User: The two sequences are below, with HC and LC for the binder's heavy-chain and light-chain variable domains. Where does the binder sit?
Target, a type II toxin-antitoxin system PemK/MazF family toxin from Actinomycetota: MNRGDVCWVELPSEKRRPAVVLTRTEAIPVMRKVTVAFLTGTVRDIPTEVRLGPDDGLPKECVASLDNLRAINRALLSEPIAGLSGPRMHEVCKALAIATGCD
Starting binder, an antibody Fv: VH: EVQLVESGGGLVQPGGSLRLSCAASGFDIYDDYMHWVRQAPGKGLEWVAYIYPDSGTTSYADSVKGRFTISADTSKNTAYLQMNSLRAEDTAVYYCARLDVSLWDSGLLALDYWGQGTLVTVSS VL: DIQMTQSPSSLSASVGDRVTITCRASQSVYSLLAWYQQKPGKAPKLLIYSATSLQSGVPSRFSGSRSGTDFTLTISSLQPEDFATYYCQQARFGSKLTFGQGTKVEIK

The two are predicted to dock like this:
């Protein structure tokens, strides 16, 4: 499991949801929880969203929503279905800075 | 109930053309990837082409690129495979299959429904 | 293109045997690997999706596993209805899908 992986998150009493891993790769093996940003098909076209699609290895167009962060128990993350490139993760970081007021 | 029904197979001479149809029911082909997969007699499965009607994106196996064209008519909920310049090695049963790409519900990201197949025979 | 190397091409087994079939991808397909069963004269049937997830209605004696680019289908106790040909297939989104060559499971 690496930073930038897209995995399913299986939460109790919720439908599974795709999310991108934000936690730095080196920390993942020693942490119980991993920080993720959820993906959504509902596009609001705001600066805290990053548009993703087939060029990112995803089956259709969607967005990573940096306003929708959660720390998730590592055991609830699936094997990855895709991985975002370095340039795409840079865009995610820019959206995260906006979402957290760190820009 | 999801169903896929292929039609349009038959006997054709080398260099000829055929158009296969895949009529879908129980889902909207606009929302999923539609695939053609073929199987020559006694051989394994070979992927041929897909279309994602939402974006119009298509992809082809190298063995058919330039000769085959996949298309979709979402108003008829039907995918098509236009096969031109047919060769003996194109002889196969042609299956239509759906790749379920729903990310938020029950999407399998796999070919979960297949048609019965339609036979194409290319012989002089 | 991503090549799928499936082995063995055929095997003979008795009812009750544990059967293992492998596929190796030439590059990463993440977890986007499916296993299909095909009986003579029939369309393929999905068994396993996302490398390890069992399709609805498929018996629990079927299981899938992944280690990097190596994938395994296991039938824990072979039944008479399991004599068929099995295919792996990768579906990494981008341009092309590929199948393994198939494994024919025959009665010993």
């Amino acid at each position: 499991m690496n930073r930038g992986d897209v995995c399913w998150v299986e939460l109790p009493s919720e439908k599974r949801r795709p999310a991108v891993v934000l936690t730095r790769t080196e920390a993942i093996p020693v942490m119980r929880k991993v920080t993720v940003a959820f993906l959504t098909g509902t596009v609001r076209d705001i600066p805290t969203e990053v548009r993703l699609g087939p060029d990112d290895g995803l089956p259709k167009e969607c967005v990573a929503s940096l306003d929708n962060l959660r720390a998730i128990n590592r055991a609830l993350l699936s094997e990855p279905i895709a991985g975002l490139s370095g340039p795409r993760m840079h865009e995610v970081c820019k959206a995260l800075a906006i979402a957290t007021g760190c820009d | 109930e999801v169903q896929l029904v292929e039609s349009g197979g038959g006997l054709v001479q080398p260099g000829g053309s055929l158009r296969l149809s895949c009529a879908a029911s129980g889902f909207d082909i606009y929302d999923d990837y539609m695939h053609w997969v073929r199987q020559a007699p006694g051989k394994g499965l070979e992927w041929v082409a897909y279309i994602y009607p939402d974006s119009g994106t298509t992809s082809y196996a190298d063995s058919v690129k330039g000769r085959f064209t996949i298309s979709a008519d979402t108003s008829k909920n039907t995918a098509y495979l236009q096969m031109n310049s047919l060769r003996a090695e194109d002889t196969a049963v042609y299956y239509c299959a759906r790749l379920d790409v729903s990310l938020w519900d029950s999407g399998l990201l796999a070919l979960d429904y297949w048609g019965q197949g339609t036979l194409v025979t290319v012989s002089s | 293109d991503i090549q799928m190397t499936q082995s063995p091409s055929s095997l003979s087994a008795s009812v009750g045997d544990r059967v293992t079939i492998t596929c190796r991808a030439s590059q990463s397909v993440y977890s986007l690997l499916a296993w299909y069963q095909q009986k003579p004269g029939k369309a393929p049937k999905l068994l396993i999706y996302s490398a390890t997830s069992l399709q609805s209605g498929v018996p629990s004696r079927f299981s899938g596993s992944r280690s990097g680019t190596d994938f395994t289908l296991t039938i824990s106790s072979l039944q008479p209805e399991d004599f068929a040909t099995y295919y792996c297939q990768q579906a990494r989104f981008g341009s092309k899908l590929t199948f393994g060559q198939g494994t024919k499971v025959e009665i010993k």

Advisor: In the modelled complex, HC CDR3 does most of the work. HC W104 lies against target P18, T40, G41, K60 and C62, while HC L103 and L109 cover target W8 and P59. LC CDR1 meets the target's E79-G83 stretch, and LC F93 covers G57-P59. The site mixes greasy and proline-rich surface with positive charge (K15, R16, K60) and a few acids. Residues are counted straight along each chain, not by an antibody scheme. Everything here, structures and binding outcomes alike, is computed; nothing has been measured.

User: Take the mutant with HC G107->S and LC F93->L. Is binding to the target preserved, improved, or reduced?

Advisor: Reduced, by a large predicted margin, so the parent stays as it is. In the parent, the backbone of HC G107 (CDR3) hydrogen-bonds to target R16, and the ring of LC F93 (CDR3) covers target G57, L58 and P59. The mutant has no reliably modelled pose, so its contacts can't explain the drop or divide it between the two replacements.

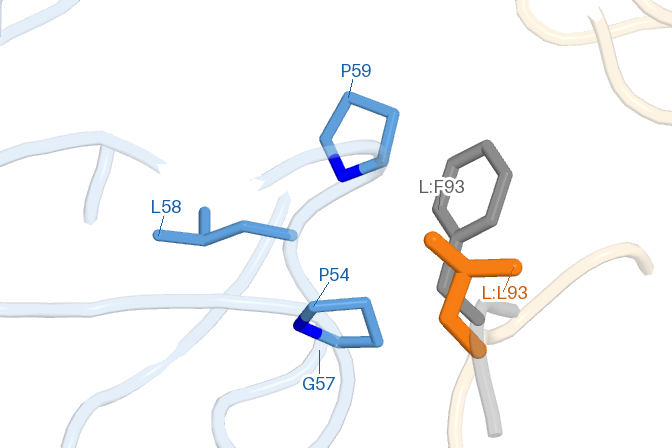
LC F93->L near target G57, L58 and P59, with the old side chain in gray, the new one in orange and the target in blue. Throughout, dashed lines are the polar contacts of just the one model drawn; the description keeps to bonds found in a majority of the models.

User: How would you describe the impact of HC L103->V on binding?

Advisor: Negative, most likely, so the parent is kept. L103, in HC CDR3, rests on target W8 and P59. V103 has only a marginal contact with K15. Nearby, W104 loses T40 and G41, though the backbone of V101 gains a hydrogen bond to K60. Valine's smaller side chain probably gives up greasy contact that the new bond doesn't repay.

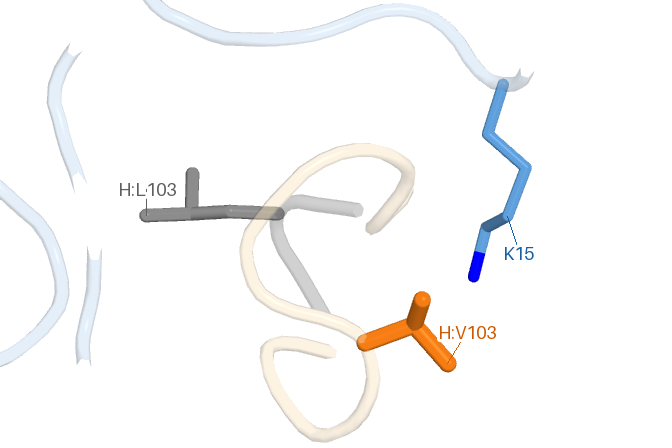
HC L103->V beside target K15, with the old binder laid onto the new pose.

User: Is the mutant with HC Y52->E, LC S31->R and LC L32->M a stronger binder?

Advisor: No, it's predicted to be a weaker binder, and the parent stands. In HC CDR2, Y52 lies on target K60; E52 touches P59 and K60 only marginally, despite a charge opposite to lysine's. In LC CDR1, R31 reaches W8, E79, P80 and I81 and hydrogen-bonds to S78, while M32 stays on I81. Elsewhere, HC W104 loses C62 and HC L109 loses I81. With gains and losses mixed, the contacts don't settle which replacement hurts.

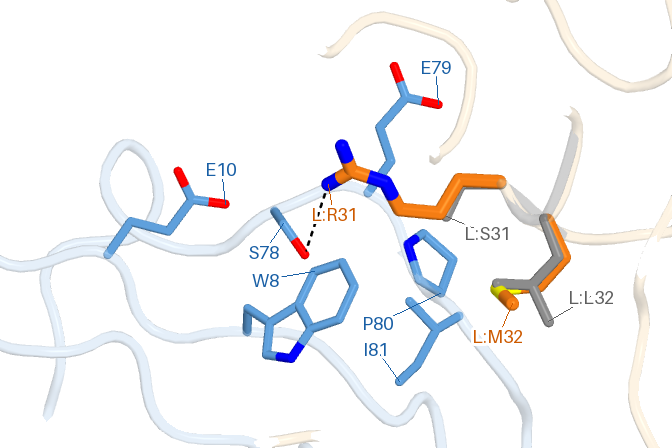
LC S31->R and L32->M near target S78, E79, P80 and I81.

User: My supervisor wants this one checked: is the version with HC L103->P and HC L108->F a better binder than the parent?

Advisor: No, it's expected to be a poorer binder, so neither replacement is kept. P103 has no lasting contact with the target, whereas L103 covers W8 and P59. F108, also in CDR3, grazes R16 much as L108 does. The lost greasy contact at 103 is a plausible reason, but the two replacements aren't tested apart.

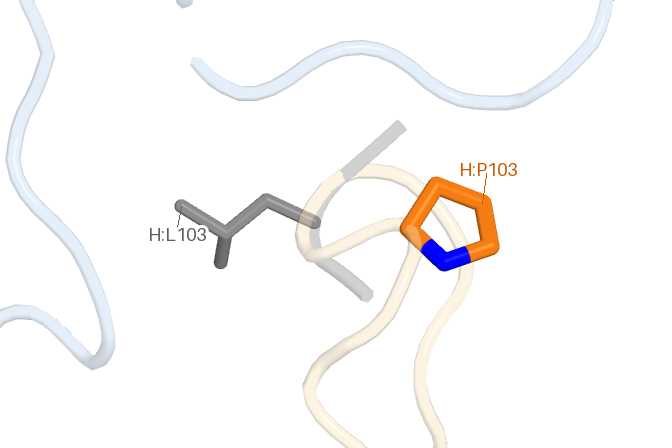
HC L103->P with the old binder laid onto the new pose; no target residue is close enough to be drawn.

User: Does the binder bind the target better with HC T57->R and LC S31->I?

Advisor: Yes, better, according to the predictions, and both replacements carry forward into a new parent. In HC CDR2, T57 has no steady contact, while R57 reaches target P54 and forms a salt bridge with D55. In LC CDR1, I31 touches E79 and I81 and keeps its backbone-to-backbone hydrogen bond with P80, but loses the one made by the serine side chain. LC Y30 also gains a hydrogen bond to the backbone of G83. Opposite charges at 57 probably help, though the pair shares the credit.

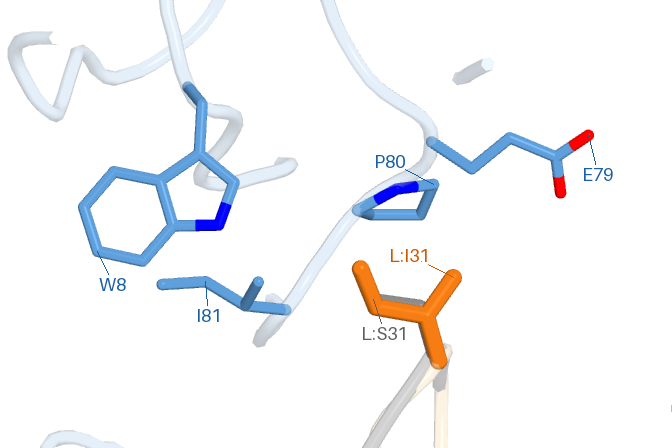
LC S31->I near target E79, P80 and I81.

User: On this parent, is binding preserved, improved, or reduced following HC L103->M and LC Y30->L?

Advisor: Reduced, by prediction, and the parent is unchanged. M103 actually touches more than L103 does here: W8, P18 and K60 as well as P59. In LC CDR1, though, L30 keeps I81 and A82 but loses P80 and G83, including the tyrosine's hydrogen bond to the backbone of G83. Leucine has no hydroxyl to replace that bond, which may outweigh the gain at 103; the mutant can't prove it.

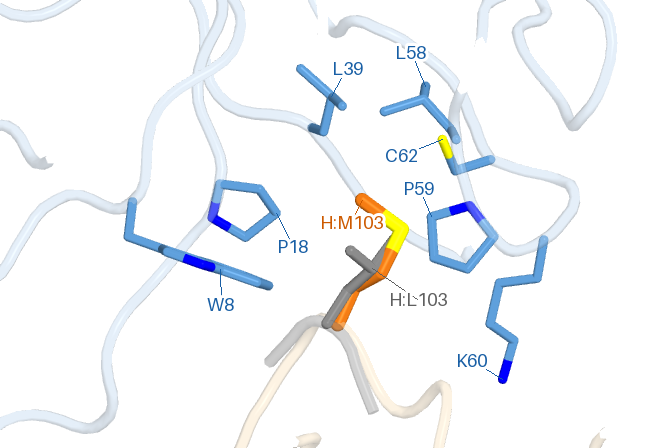
HC L103->M near target W8, P18, P59 and K60.

User: How would you describe the impact of HC D105->H on binding?

Advisor: Positive, most likely, and H105 joins the parent. This CDR3 residue keeps its backbone hydrogen bond to target R16, and its new side chain also rests on K15. HC S102 loses a backbone hydrogen bond to R16. The replacement is tested alone, so the gain belongs to it. Simple charge matching would favor aspartate beside lysine, so the added contact is only a partial explanation.

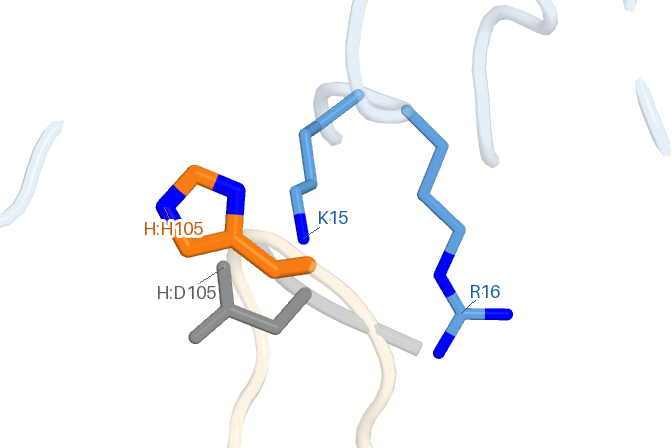
HC D105->H near target K15 and R16.

User: Is the mutant with HC R57->S, HC W104->F and LC G94->S a stronger binder?

Advisor: No, it's modelled as a much weaker binder, and the parent stays. S57 loses both P54 and the salt bridge with D55. F104 still covers P18, L39, T40, G41 and C62 but no longer K60. In LC CDR3, S94 adds only a glancing touch on G57. HC Y33 also lets go of P59. Losing the charge pair and trimming the large tryptophan are both plausible causes, and they can't be separated.

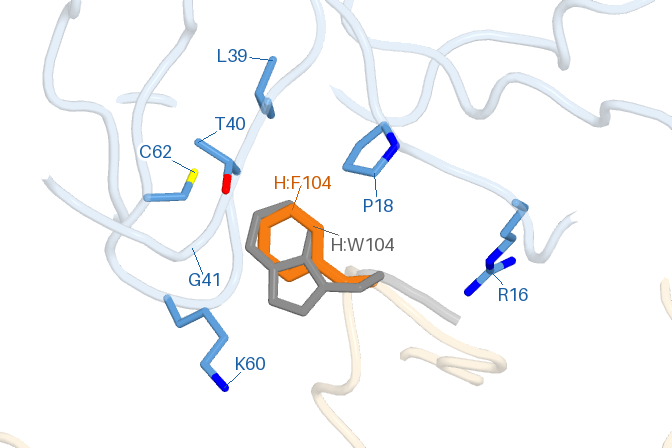
HC W104->F near target P18, L39, K60 and C62.

User: Another for my supervisor: is the version with HC W104->L, LC Y30->F and LC I31->L a better binder than the parent?

Advisor: No, it's predicted to be a far poorer binder, so nothing is kept. L104 holds P18 and C62 and picks up P59, but loses L39, T40, G41 and K60. F30 covers the same residues as Y30 without the hydrogen bond to G83, and L31 matches the contacts of I31. The biggest change is at 104, where leucine is much smaller than tryptophan, but the missing tyrosine hydroxyl may contribute.

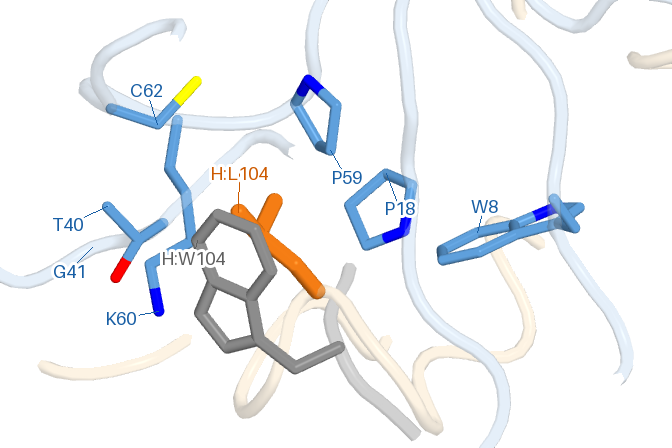
HC W104->L near target P18, P59, K60 and C62.

User: Does the binder bind the target better with HC Y52->F, HC L103->E and LC S95->Q?

Advisor: Yes, better, as modelled, and all three replacements enter the parent. F52 stays on target K60. E103 gives up W8, P18 and P59 for a salt bridge with K15. Q95, in LC CDR3, has no steady contact, just like S95. HC V101 gains a backbone hydrogen bond to K60, and W104 loses G41. The new charge pair is the clearest candidate for the gain, but no mutant isolates it.

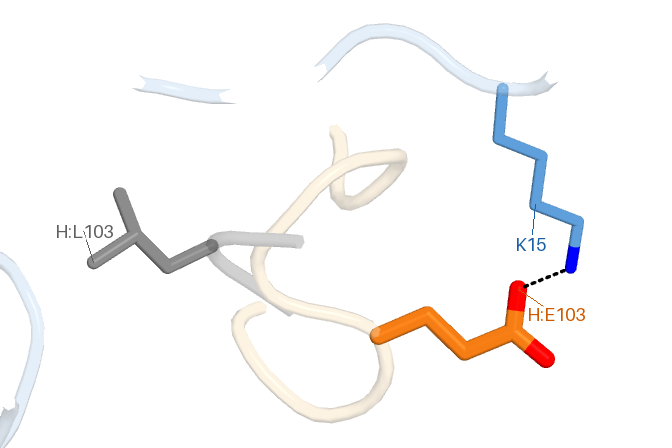
HC L103->E beside target K15, with the old binder laid onto the new pose.

User: Is binding preserved, improved, or reduced following LC L97->P?

Advisor: Preserved, as far as the predictions can tell, so the parent keeps L97. Neither residue at this LC CDR3 position has a steady contact with the target. The model adds a backbone hydrogen bond from HC S102 to K60 and a contact between HC W104 and W8, yet neither shows up as a clear gain.

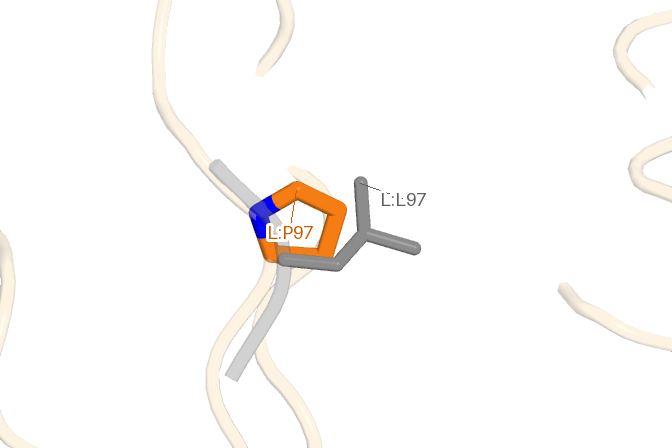
LC L97->P, with no target residue close enough to be drawn.

User: How would you describe the impact of HC W104->D on binding?

Advisor: Negative, most likely, and W104 remains. In this parent it covers target P18, L39, L58, P59, K60 and C62. D104 trades all of that for a salt bridge with K15. H105 moves onto P18, P59 and K60, losing K15 and its backbone bond to R16. This is a lone replacement, so the loss is its own: a small charged side chain probably can't stand in for a broad aromatic one here.

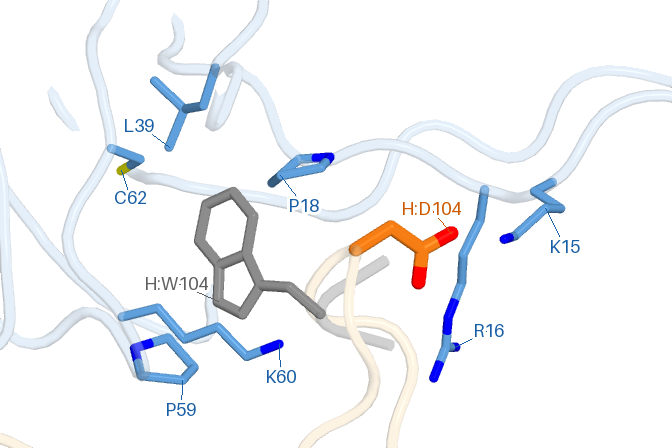
HC W104->D near target K15, P18, L39, P59, K60 and C62.

User: Is the mutant with HC H105->D and LC I31->S a stronger binder?

Advisor: No, it's expected to be a weaker binder, and the parent holds. D105 keeps K15 and the backbone bond to R16, and even adds a salt bridge with K15. S31 keeps the backbone pairing with P80 and adds a side-chain hydrogen bond to P80's backbone, but loses E79 and I81. The lost greasy contact at 31 may matter; the contacts at 105 don't explain a drop.

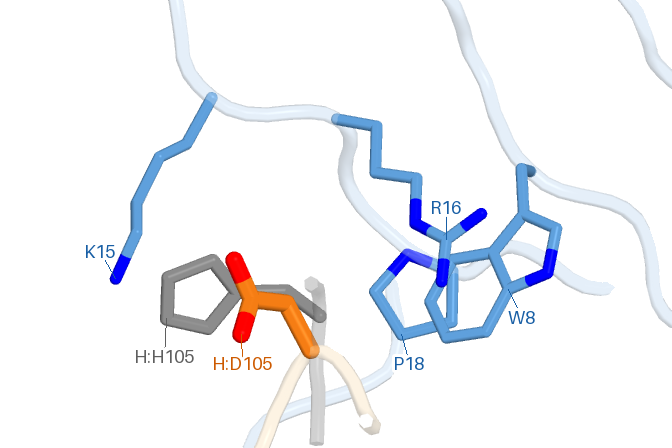
HC H105->D near target K15 and R16.

User: My supervisor asks about this one too: is the version with HC R57->T and HC H105->D a better binder than the parent?

Advisor: No, it's predicted to be a poorer binder, so R57 and H105 both stay. T57 loses P54 and the salt bridge with D55, since threonine carries no charge. D105 again gains a salt bridge with K15, and HC S102 gains a backbone bond to K60. Those gains evidently don't compensate, though the two replacements share the blame.

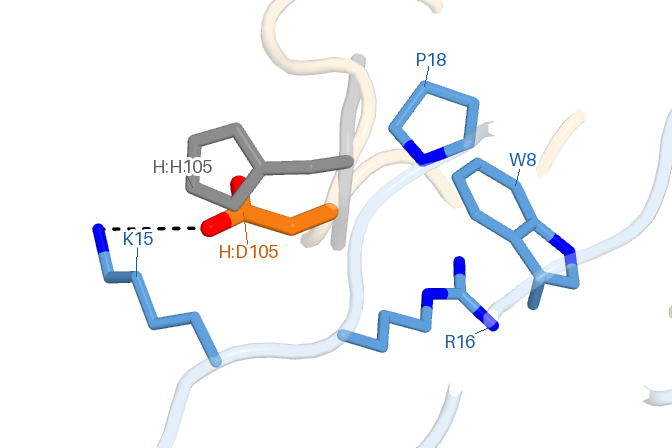
HC H105->D, from the mutant that also carries R57->T, near target K15 and R16.

User: Does the binder bind the target better with LC T52->S?

Advisor: No, about the same, by prediction, and T52 is kept. This LC CDR2 position has no steady contact with either residue, and the swap is between two small polar side chains. LC L32 loses I81 while HC S102 gains a backbone bond to K60, with no clear net effect.

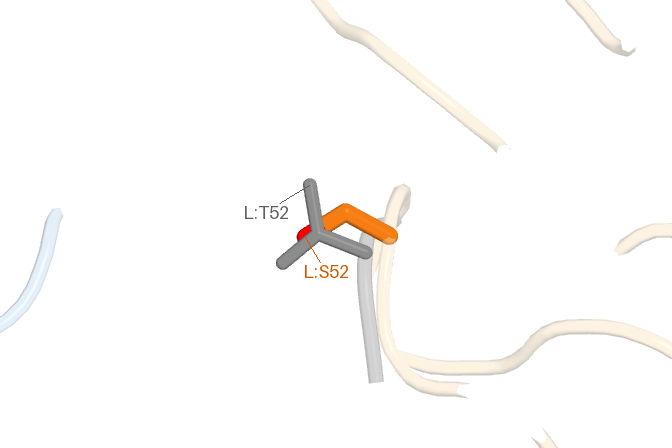
LC T52->S, with no target residue close enough to be drawn.

User: Which design is the best overall, then?

Advisor: The current parent, which carries HC Y52->F, T57->R, L103->E and D105->H with LC S31->I and S95->Q. It is predicted to bind far better than the starting design, and its modelled interface is confident.
Best design: VH: EVQLVESGGGLVQPGGSLRLSCAASGFDIYDDYMHWVRQAPGKGLEWVAYIFPDSGRTSYADSVKGRFTISADTSKNTAYLQMNSLRAEDTAVYYCARLDVSEWHSGLLALDYWGQGTLVTVSS VL: DIQMTQSPSSLSASVGDRVTITCRASQSVYILLAWYQQKPGKAPKLLIYSATSLQSGVPSRFSGSRSGTDFTLTISSLQPEDFATYYCQQARFGQKLTFGQGTKVEIK

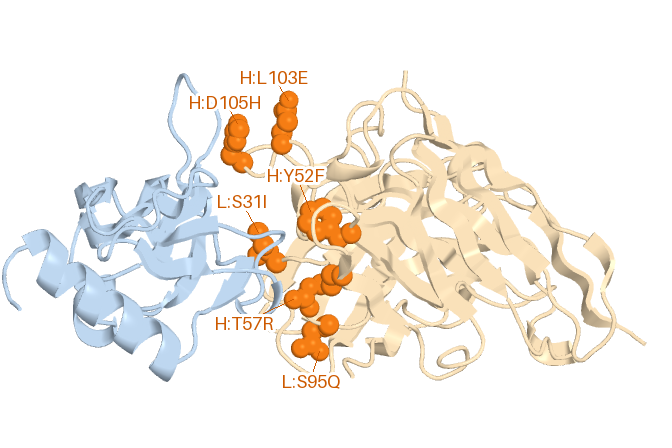
The whole final complex, with the target in pale blue, the binder in pale orange and the side chains that differ from the start as orange spheres.

User: What does this target want from a binder?

Advisor: The predictions favor a large aromatic at HC 104, spread over P18, L39, P59, K60 and C62. Aspartate alone is worse there, and phenylalanine and leucine both appear in much weaker mutants. At HC 105 they favor histidine over aspartate, a preference seen directly in one mutant and echoed in two mixed ones, even though aspartate can pair with K15.

Other lessons are less certain because replacements came together. Arginine at HC 57 suits D55, and both mutants that remove it do worse. Glutamate at HC 103 can pair with K15; valine alone is worse than leucine there, and proline and methionine appear only in weaker mutants. An aromatic at HC 52 sits well on K60, where glutamate makes poor contact. In LC CDR1, keep Y30, with its hydroxyl, and isoleucine at 31 against E79 and I81. Leave HC G107 and LC F93 alone, since changing them together is heavily penalized.

Above all, avoid shrinking the aromatic at HC 104, and don't assume that an extra salt bridge pays for lost contact. Positions that don't touch the target, such as LC 52 and 97, offer little in these predictions.